# Shaping a minibinder against a bacterial DUF366 protein

The target is a bacterial protein containing a DUF366 domain.

Target sequence: MKSKFIEEEIRYTGKELSPHWIYKNFNLIGDSIIGFTGECEVKLDNMVDISDVLSNSPIYSKKMLHFIVEHFNISLIEGILRQRLLVNIARDVILDNLPKSTVISRQGDDLFYNKSKLSVSIATKSITSVLIHLGINIDAIGAPVEACGLKSDFNLENIEEIANNIIKNYCRENEEIMKASCKVRGVI

Starting binder, 67 residues: MTESERMGEYLVVLAEEAVERNGNPDFVADLAEELHQLIKEEPSEALDAQYAKVKALRRELREQKAQ

Computed backbone of the complex, before any changes:
């Protein structure tokens, strides 16, 4: 699985969650994950979550740590499982940077600190691939009281290091999954 | 070479990797469908050759799995 962290800020609008976007922009071929930071503004016409569209709930964050993943040759259900794996890896890496008493909970594809939402995520399918976005708030200042951020609420400054550890761990888990699938025989 | 033709080369690489890994012929068929959409948008001899290549790779992969 190929990966890159992009040091330049990229504004995420939802248009980036598109087939071949990683190849077109970063020349990574095959299963890949990229990380970057930037504003998040997803307007209703760029949303893929039907419940968000029906509730008229656009997504905005002033600064977010983003991950975009493209997996080829998997079903949407398998992609949703890998999305949840990515969310759990992100939670583990964030907790490793915080006091041991800190509790960050996962509810589906969402991360919470108490009632405050730390992240957004979606998984969707194209003809050839599953696409995943995970966004983790960096700066939640000025957001509704139901949001928190890595810098604004946890005082974490090492965002690139956190991002690279999430990417590294996700790539390793995916490689180990492929190896495990090659080492087993079907049972009768 | 056009941007469509660069995309076509990329899709051929994905198909070749699928054959090397003894992958799923249905995925290679999906890659062929992506190439077909490129041809509909911007026809070229290079895209036609890439499409024929992916179809041949799908057939090769089906034959591998039939054995």
């Amino acid at each position: 699985m190929k990966s890159k962290f992009i040091e330049e800020e990229i504004r995420y609008t939802g248009k980036e969650l598109s087939p071949h976007w990683i190849y077109k922009n970063f020349n990574l071929i095959g299963d890949s994950i990229i990380g970057f930071t930037g504003e998040c503004e997803v307007k209703l016409d760029n949303m893929v979550d039907i419940s968000d569209v029906l509730s008229n709930s656009p997504i905005y964050s002033k600064k977010m740590l983003h991950f975009i993943v493209e997996h080829f040759n998997i079903s949407l259900i398998e992609g949703i499982l890998r999305q949840r794996l990515l969310v759990n890896i992100a939670r583990d890496v964030i907790l490793d940077n915080l006091p041991k008493s800190t509790v960050i909970s996962r509810q589906g594809d969402d991360l919470f600190y108490n009632k405050s939402k730390l992240s957004v995520s979606i998984a969707t399918k194209s003809i050839t691939s599953v696409l995943i976005h995970l966004g983790i708030n960096i700066d939640a200042i000025g957001a509704p009281v139901e949001a928190c951020g890595l810098k604004s609420d946890f005082n974490l400054e090492n965002i690139e290091e956190i991002a690279n550890n999430i990417i590294k761990n996700y790539c390793r888990e995916n490689e180990e999954i492929m190896k495990a699938s090659c080492k087993v025989r079907g049972v009768i | 070479m056009t941007e469509s033709e660069r995309m076509g080369e990329y899709l051929v690489v994905l198909a070749e990797e699928a054959v090397e890994r003894n992958g799923n012929p249905d995925f290679v068929a999906d890659l062929a469908e992506e190439l077909h959409q490129l041809i509909k948008e911007e026809p070229s001899e290079a895209l036609d050759a890439q499409y024929a290549k992916v179809k041949a790779l799908r057939r090769e992969l089906r034959e591998q799995k039939a054995q």

The target's site combines a helix bearing Tyr23 and Lys24, a strand bearing Phe72, and loops carrying His20, Ile29, Asn73, Ile127 and Thr128. Two binder helices lie across it.

Every structure and outcome here is computed, with nothing measured in a laboratory. Each variant is made from, and compared with, the best design so far, called the incumbent.

## Along the first helix

Binder Leu11 grazes the target's His20. What is the effect of Leu11→Ala on binding?

Result: Strongly unfavourable, the prediction says. No reliable pose emerges. So faint a contact hardly explains this; leucine may support the binder's own fold.

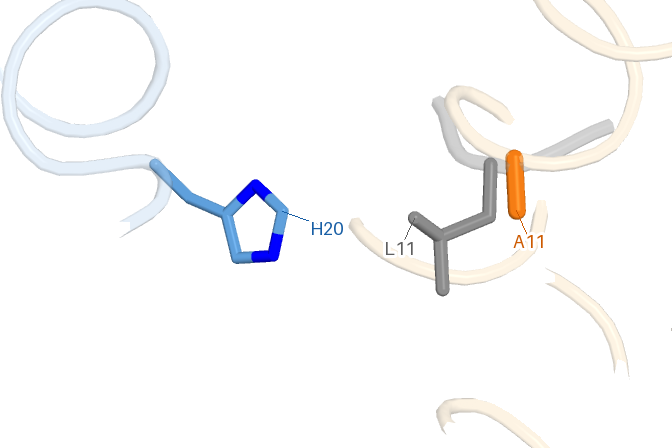
Leu11→Ala near target His20, with the variant laid onto the earlier pose (old side chain gray, new orange, target residues blue). Here and below, any dashes link polar atoms that lie close in one sampled model; the discussion ignores those that don't recur across predictions.

Binder Leu14 rests on the target's Ile29 and Phe72, and second-helix Phe27 on its Phe72, Asn73 and Thr128. How does Leu14→Tyr + Phe27→Leu rate?

Result: Most likely very harmful to predicted binding. The model cannot place the binder confidently. Both edits reshape the greasy packing around target Phe72, so either could be responsible.

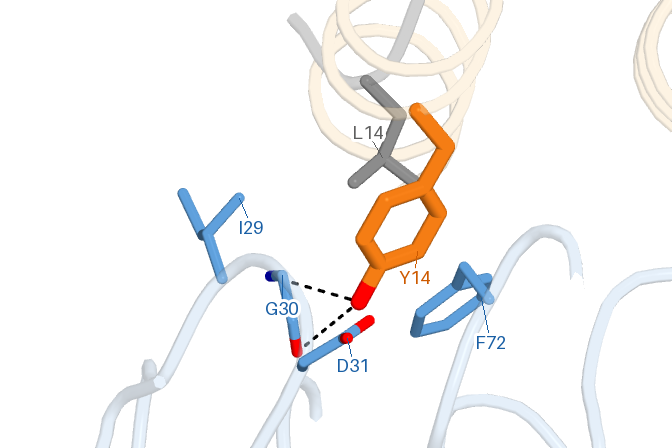
Leu14→Tyr beside target Ile29 and Phe72.

Binder Tyr10 hydrogen-bonds to the target's His20 and packs against its His20, Tyr23 and Ile29. Does Tyr10→Phe improve affinity?

Result: No, predicted affinity drops sharply, and the pose becomes uncertain. Phenylalanine keeps the ring without the hydroxyl, which may leave a bulky group against polar atoms it cannot satisfy.

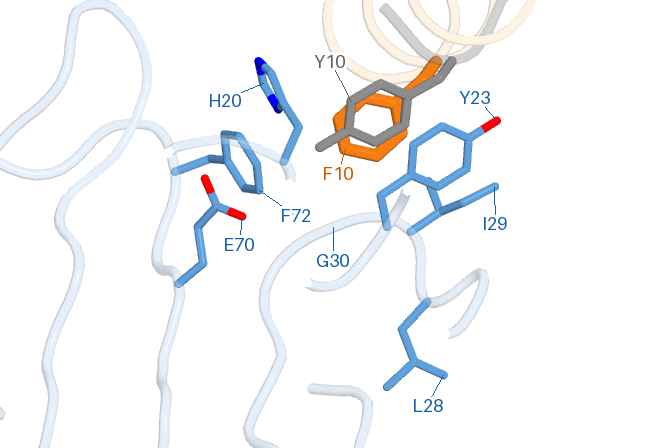
Tyr10→Phe among target His20, Tyr23 and Ile29.

Binder Val13 leans on the target's Ile29. How does Val13→Phe affect binding?

Result: Very unfavourably, with no dependable pose computed. A rigid aromatic ring may be too large for this spot.

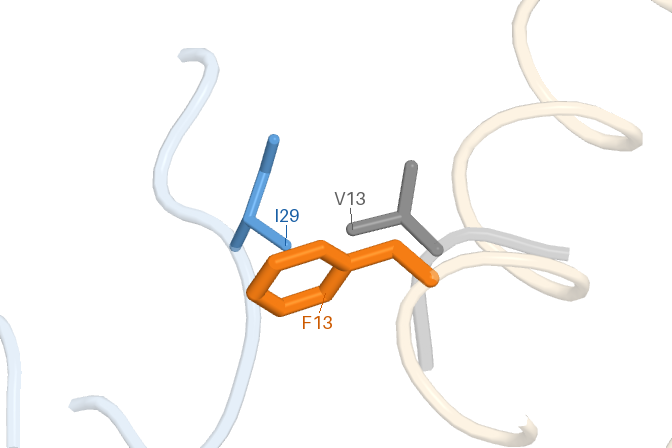
Val13→Phe next to target Ile29.

Binder Tyr10 meets the target's His20, Tyr23 and Ile29, while second-helix Asp30 touches its Ile127. How would you rate Tyr10→Trp + Asp30→Glu?

Result: Highly harmful, the model suggests. It finds no convincing placement. Tryptophan may crowd the site, but the longer acid could also contribute.

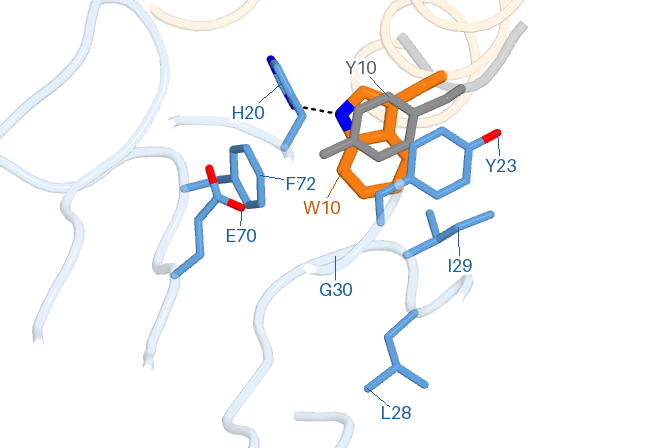
Tyr10→Trp among target His20, Tyr23 and Ile29.

Binder Met7 lies against the target's His20, Tyr23 and Lys24. Does Met7→Ile raise affinity?

Result: Yes, predicted affinity rises greatly, and this variant becomes the incumbent. Isoleucine touches the same residues, but the surroundings adjust. Binder Glu3 gains a salt bridge to target Lys24, and binder Arg6 bonds to that lysine's backbone. Binder Tyr10 loses its bond to target His20, and binder Leu14 leaves target Ile29. Isoleucine, stiffer than methionine and branched near the backbone, plausibly seats the helix better.

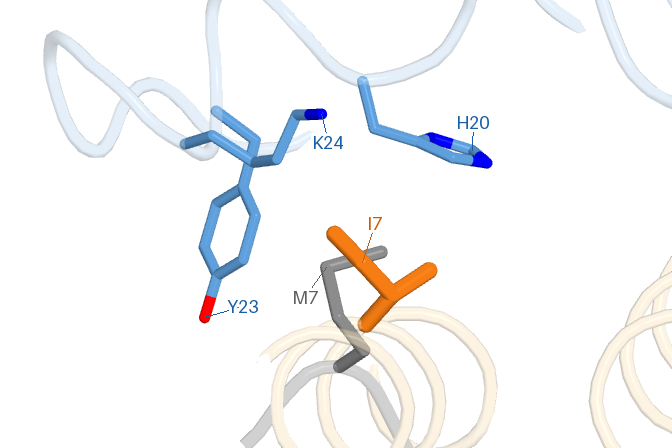
Met7→Ile against target His20, Tyr23 and Lys24.

## The second helix and the rim

Binder Asp30 now only brushes the target's Ile127 and Thr128. Binder Glu34 packs on both and hydrogen-bonds to target His20 and Thr128. What does Asp30→Glu + Glu34→Tyr do to binding?

Result: Modelled binding suffers badly, leaving no trustworthy pose. Losing the carboxylate that links two target loops is a plausible cause, though neither edit is tested alone.

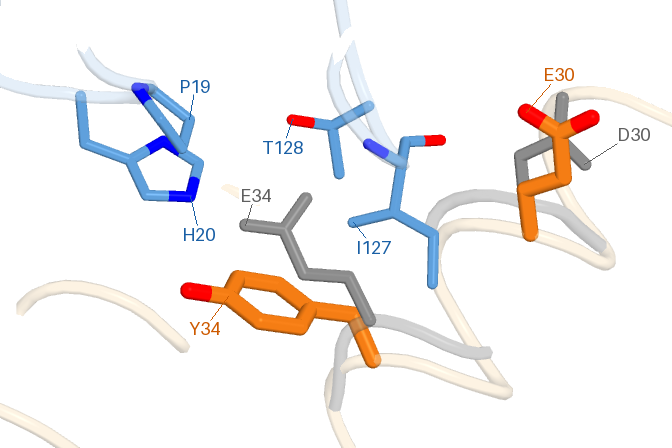
Asp30→Glu + Glu34→Tyr near target His20, Ile127 and Thr128.

Binder Arg6, on the first helix, packs along the target's Lys24 and hydrogen-bonds to its backbone and to target Asn27. How does Arg6→Asn rate?

Result: Very harmful, in all likelihood, to computed binding. Asparagine merely skims target Tyr23. Although polar, it appears too short to reach arginine's partners.

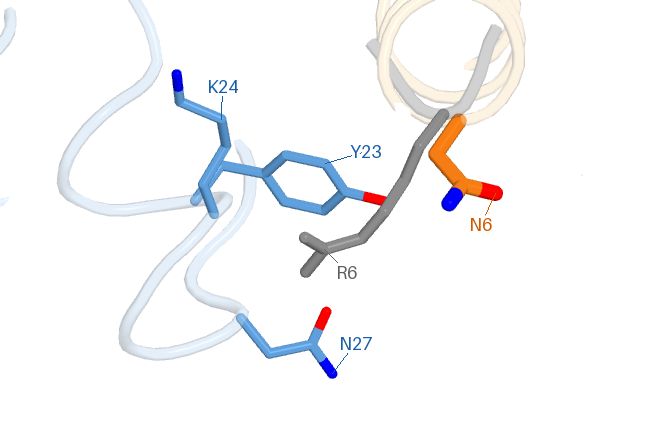
Arg6→Asn near target Tyr23, Lys24 and Asn27.

Binder Phe27 covers the target's Phe72, Asn73 and Thr128, and binder Leu31 also touches that threonine. Is affinity higher with Phe27→Leu + Leu31→Met?

Result: No, it is predicted to be much lower, with the pose unresolved. Both variants containing Phe27→Leu fare poorly, hinting that the ring matters, but each carries another edit.

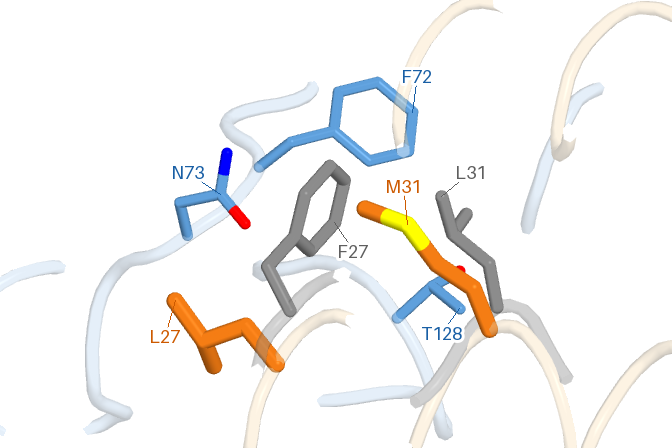
Phe27→Leu + Leu31→Met facing target Phe72, Asn73 and Thr128.

Binder Asn24, in the loop between the helices, hydrogen-bonds to the target's Asn73. What effect does Asn24→Met have?

Result: A strongly unfavourable one on predicted binding. Methionine scarcely reaches target Asn73 and cannot replace the amide's bond. Asparagine may also help shape the binder's turn.

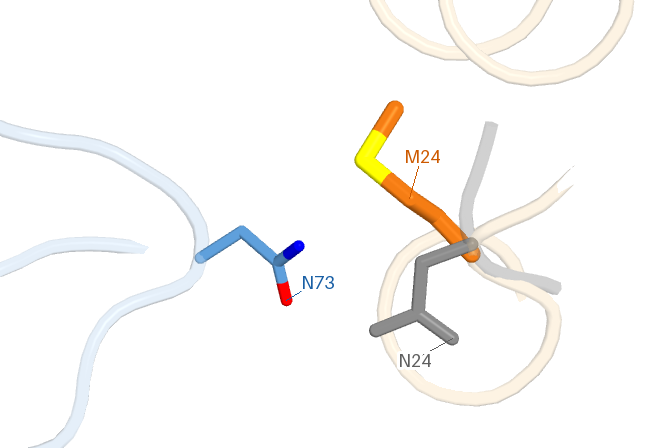
Asn24→Met beside target Asn73.

## Around the target's His20, Ile29 and Phe72

Binder Tyr10 now packs against the target's His20, Tyr23, Ile29 and Phe72, and hydrogen-bonds to the backbone of target Gly30. How would you rate Tyr10→Gly?

Result: Most likely neutral for modelled binding, so the incumbent stays. Glycine only grazes target Tyr23 and Ile29. However, binder Arg6 gains a backbone hydrogen bond with target Tyr23, and binder Leu14 returns to target Ile29. These gains may offset the loss, and tyrosine may be an imperfect fit despite its contacts.

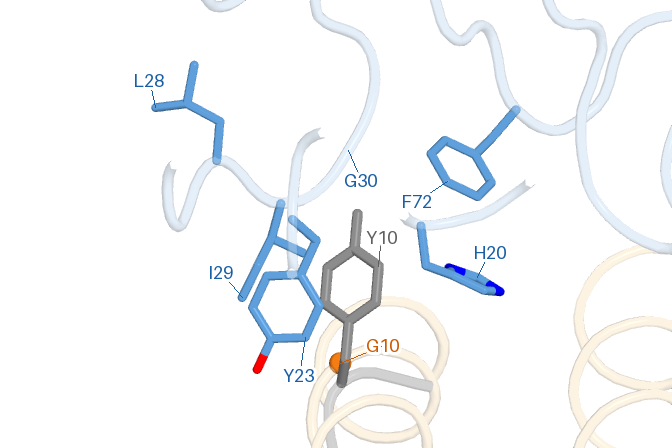
Tyr10→Gly among target His20, Tyr23, Ile29 and Phe72.

Binder Glu17 lightly touches the target's Ile29, while binder His36, on the second helix, has no stable target contact. Does Glu17→Gln + His36→Lys improve affinity?

Result: Yes, predicted affinity improves, making this the incumbent. Glutamine still just brushes target Ile29 and lysine has no steady partner, so contacts do not explain the gain. The pair makes the binder less negative, but neither edit can be credited alone.

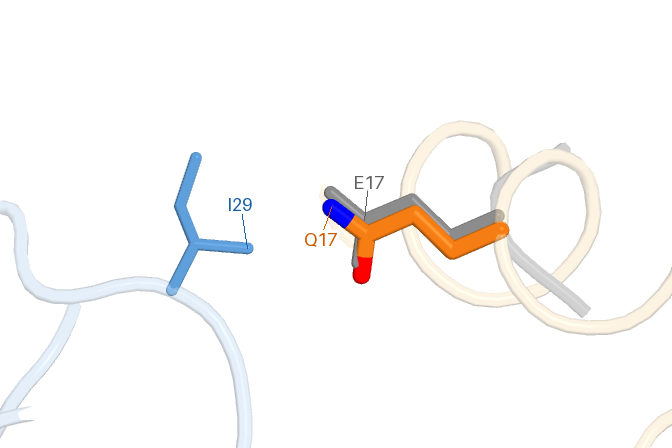
Glu17→Gln near target Ile29.

Binder Tyr10 still sits among the target's His20, Tyr23, Ile29 and Phe72, bonded to the target's Gly30 backbone. How does Tyr10→His affect binding?

Result: Favourably, by the model's estimate, and the variant takes over as incumbent. Histidine hydrogen-bonds to both target His20 and the Gly30 backbone while packing on target Tyr23, Ile29 and Phe72. Binder Leu11 now packs against target His20, though binder Asn24 loses its bond to target Asn73. A smaller ring with two nitrogens seems well suited to this partly polar pocket.

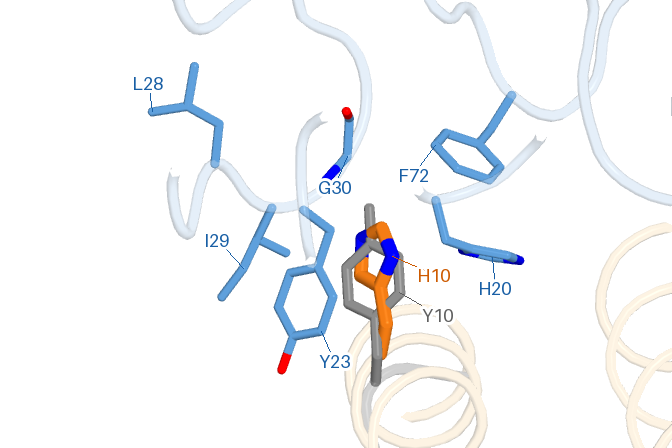
Tyr10→His among target His20, Tyr23, Ile29, Gly30 and Phe72.

Binder Ile7 nestles against the target's His20 and Lys24. How does Ile7→Tyr rate?

Result: Most likely very harmful to predicted binding. The binder adopts a different pose, with tyrosine just touching target Pro99. The ring probably cannot fit where isoleucine sits.

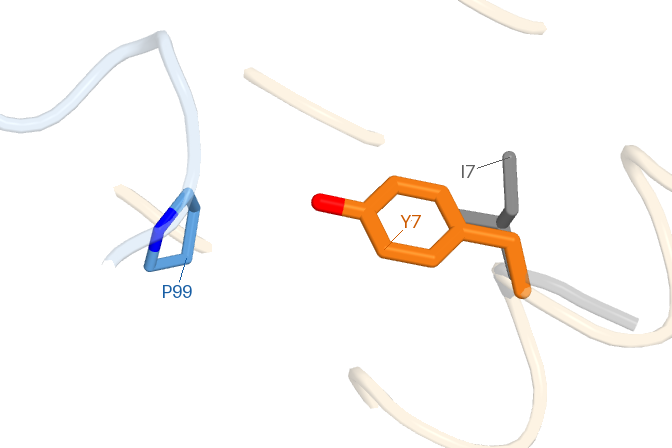
Ile7→Tyr near target Pro99, with the old binder laid onto the new pose.

With binder Ile7 again against the target's His20 and Lys24, does Ile7→Leu increase affinity?

Result: No, computed affinity falls steeply. Leucine touches the same two residues, so the contacts offer no explanation. Since methionine and tyrosine also trail isoleucine, its branching close to the backbone may be what counts.

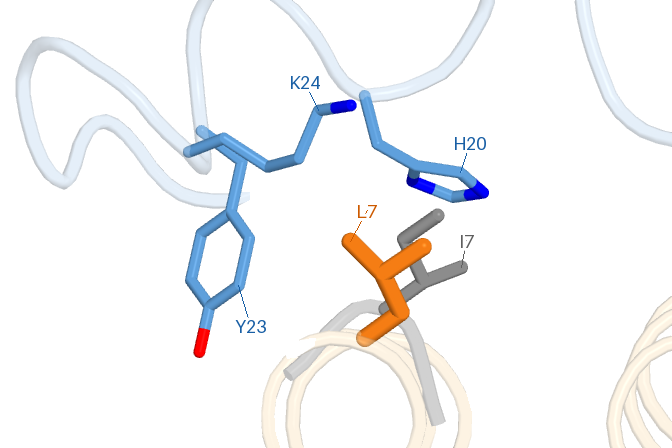
Ile7→Leu against target His20, Tyr23 and Lys24.

Binder Val13 still rests on the target's Ile29. What is the effect of Val13→Leu?

Result: Neutral, as predicted binding is essentially unaltered, and the incumbent remains. Leucine adds contact with target Tyr23, to which binder Arg6 gains a hydrogen bond, without evident benefit. The position seems to accept modest aliphatic growth, whereas phenylalanine fares badly in the starting design.

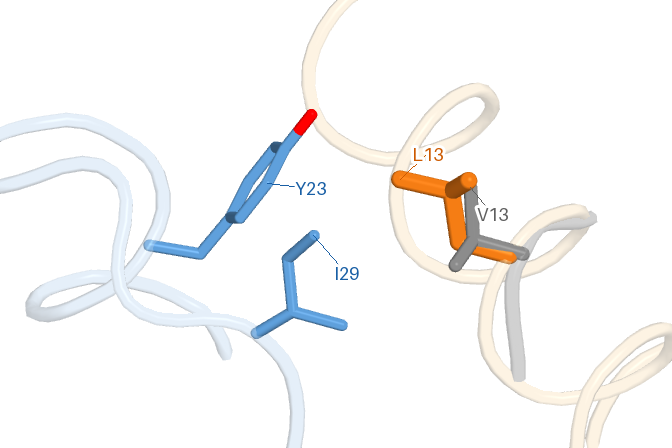
Val13→Leu beside target Tyr23 and Ile29.

Binder Phe27 packs against the target's Phe72 and Asn73. How would you rate Phe27→Arg?

Result: Severely harmful, the prediction indicates. Arginine keeps contact with target Asn73 but loses target Phe72. This single edit supports the inference that an aromatic ring suits the spot better than a flexible, charged chain.

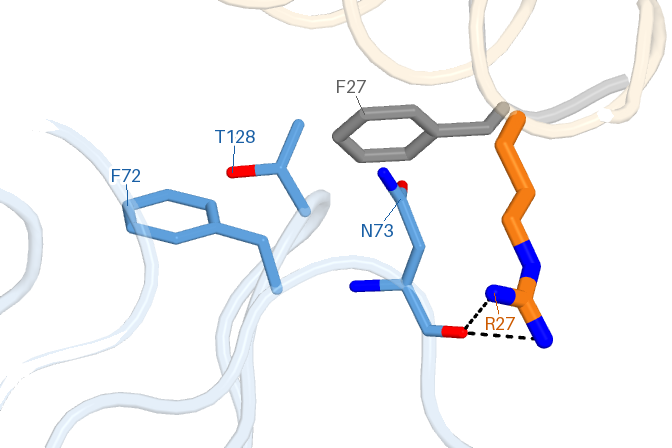
Phe27→Arg facing target Phe72, Asn73 and Thr128.

Binder His10 hydrogen-bonds to the target's His20 and Gly30 backbone and packs on its Tyr23, Ile29 and Phe72. Does His10→Met improve affinity?

Result: No, expected affinity drops. Methionine packs on target His20, Tyr23 and Ile29 but loses both hydrogen bonds and target Phe72. Binder Leu11 and Val13 also lose their contacts, while binder Arg6 bonds to target Tyr23's backbone and binder Phe27 regains target Thr128. Greasy packing apparently cannot replace histidine's polar fit.

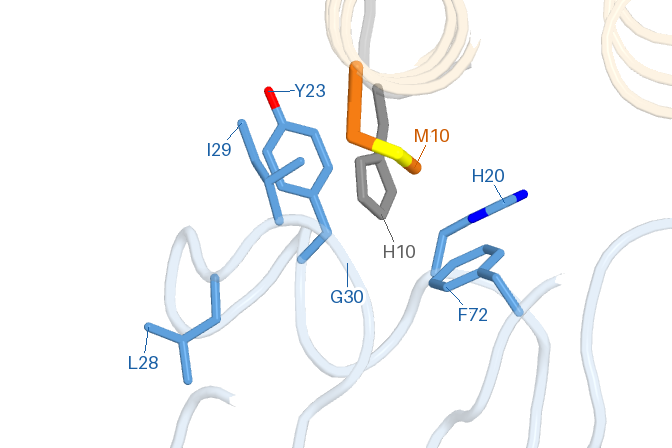
His10→Met among target His20, Tyr23, Ile29, Gly30 and Phe72.

## The whole interface

The best design carries Met7→Ile + Tyr10→His + Glu17→Gln + His36→Lys. Its interface is modelled with confidence, and its predicted binding far exceeds the starting binder's.

Final sequence: MTESERIGEHLVVLAEQAVERNGNPDFVADLAEELKQLIKEEPSEALDAQYAKVKALRRELREQKAQ

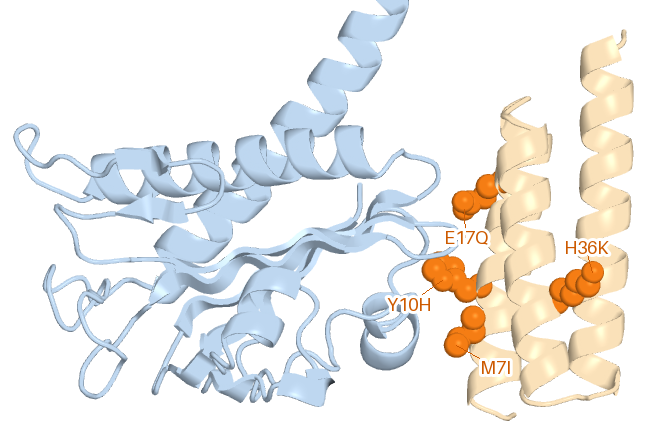
The final complex, target pale blue and binder pale orange, with side chains that differ from the start as orange spheres.

The predictions favour isoleucine at binder position 7, against target His20 and Lys24, and a compact polar ring, histidine, at position 10, linking target His20 and Gly30. They favour long, charged Arg6 reaching target Asn27, with binder Glu3 pairing with target Lys24.

They also favour keeping the binder's hydrophobic face: Leu11 by target His20, valine or leucine at position 13 on target Ile29, and Leu14 and aromatic Phe27 on target Phe72. Binder Leu31 and Glu34 meet target Thr128, the acid also bonding to target His20. Support for binder Leu14, Leu31 and Glu34 comes only from paired edits, as does support for Gln17 and Lys36.

In the binder, the predictions argue against large rings at positions 7 and 13, phenylalanine at 10, shortening Arg6 or Leu11, methionine at 24 and arginine at 27. Even leucine for isoleucine at position 7 is disfavoured, suggesting that this target responds to precise shape more than to added contact.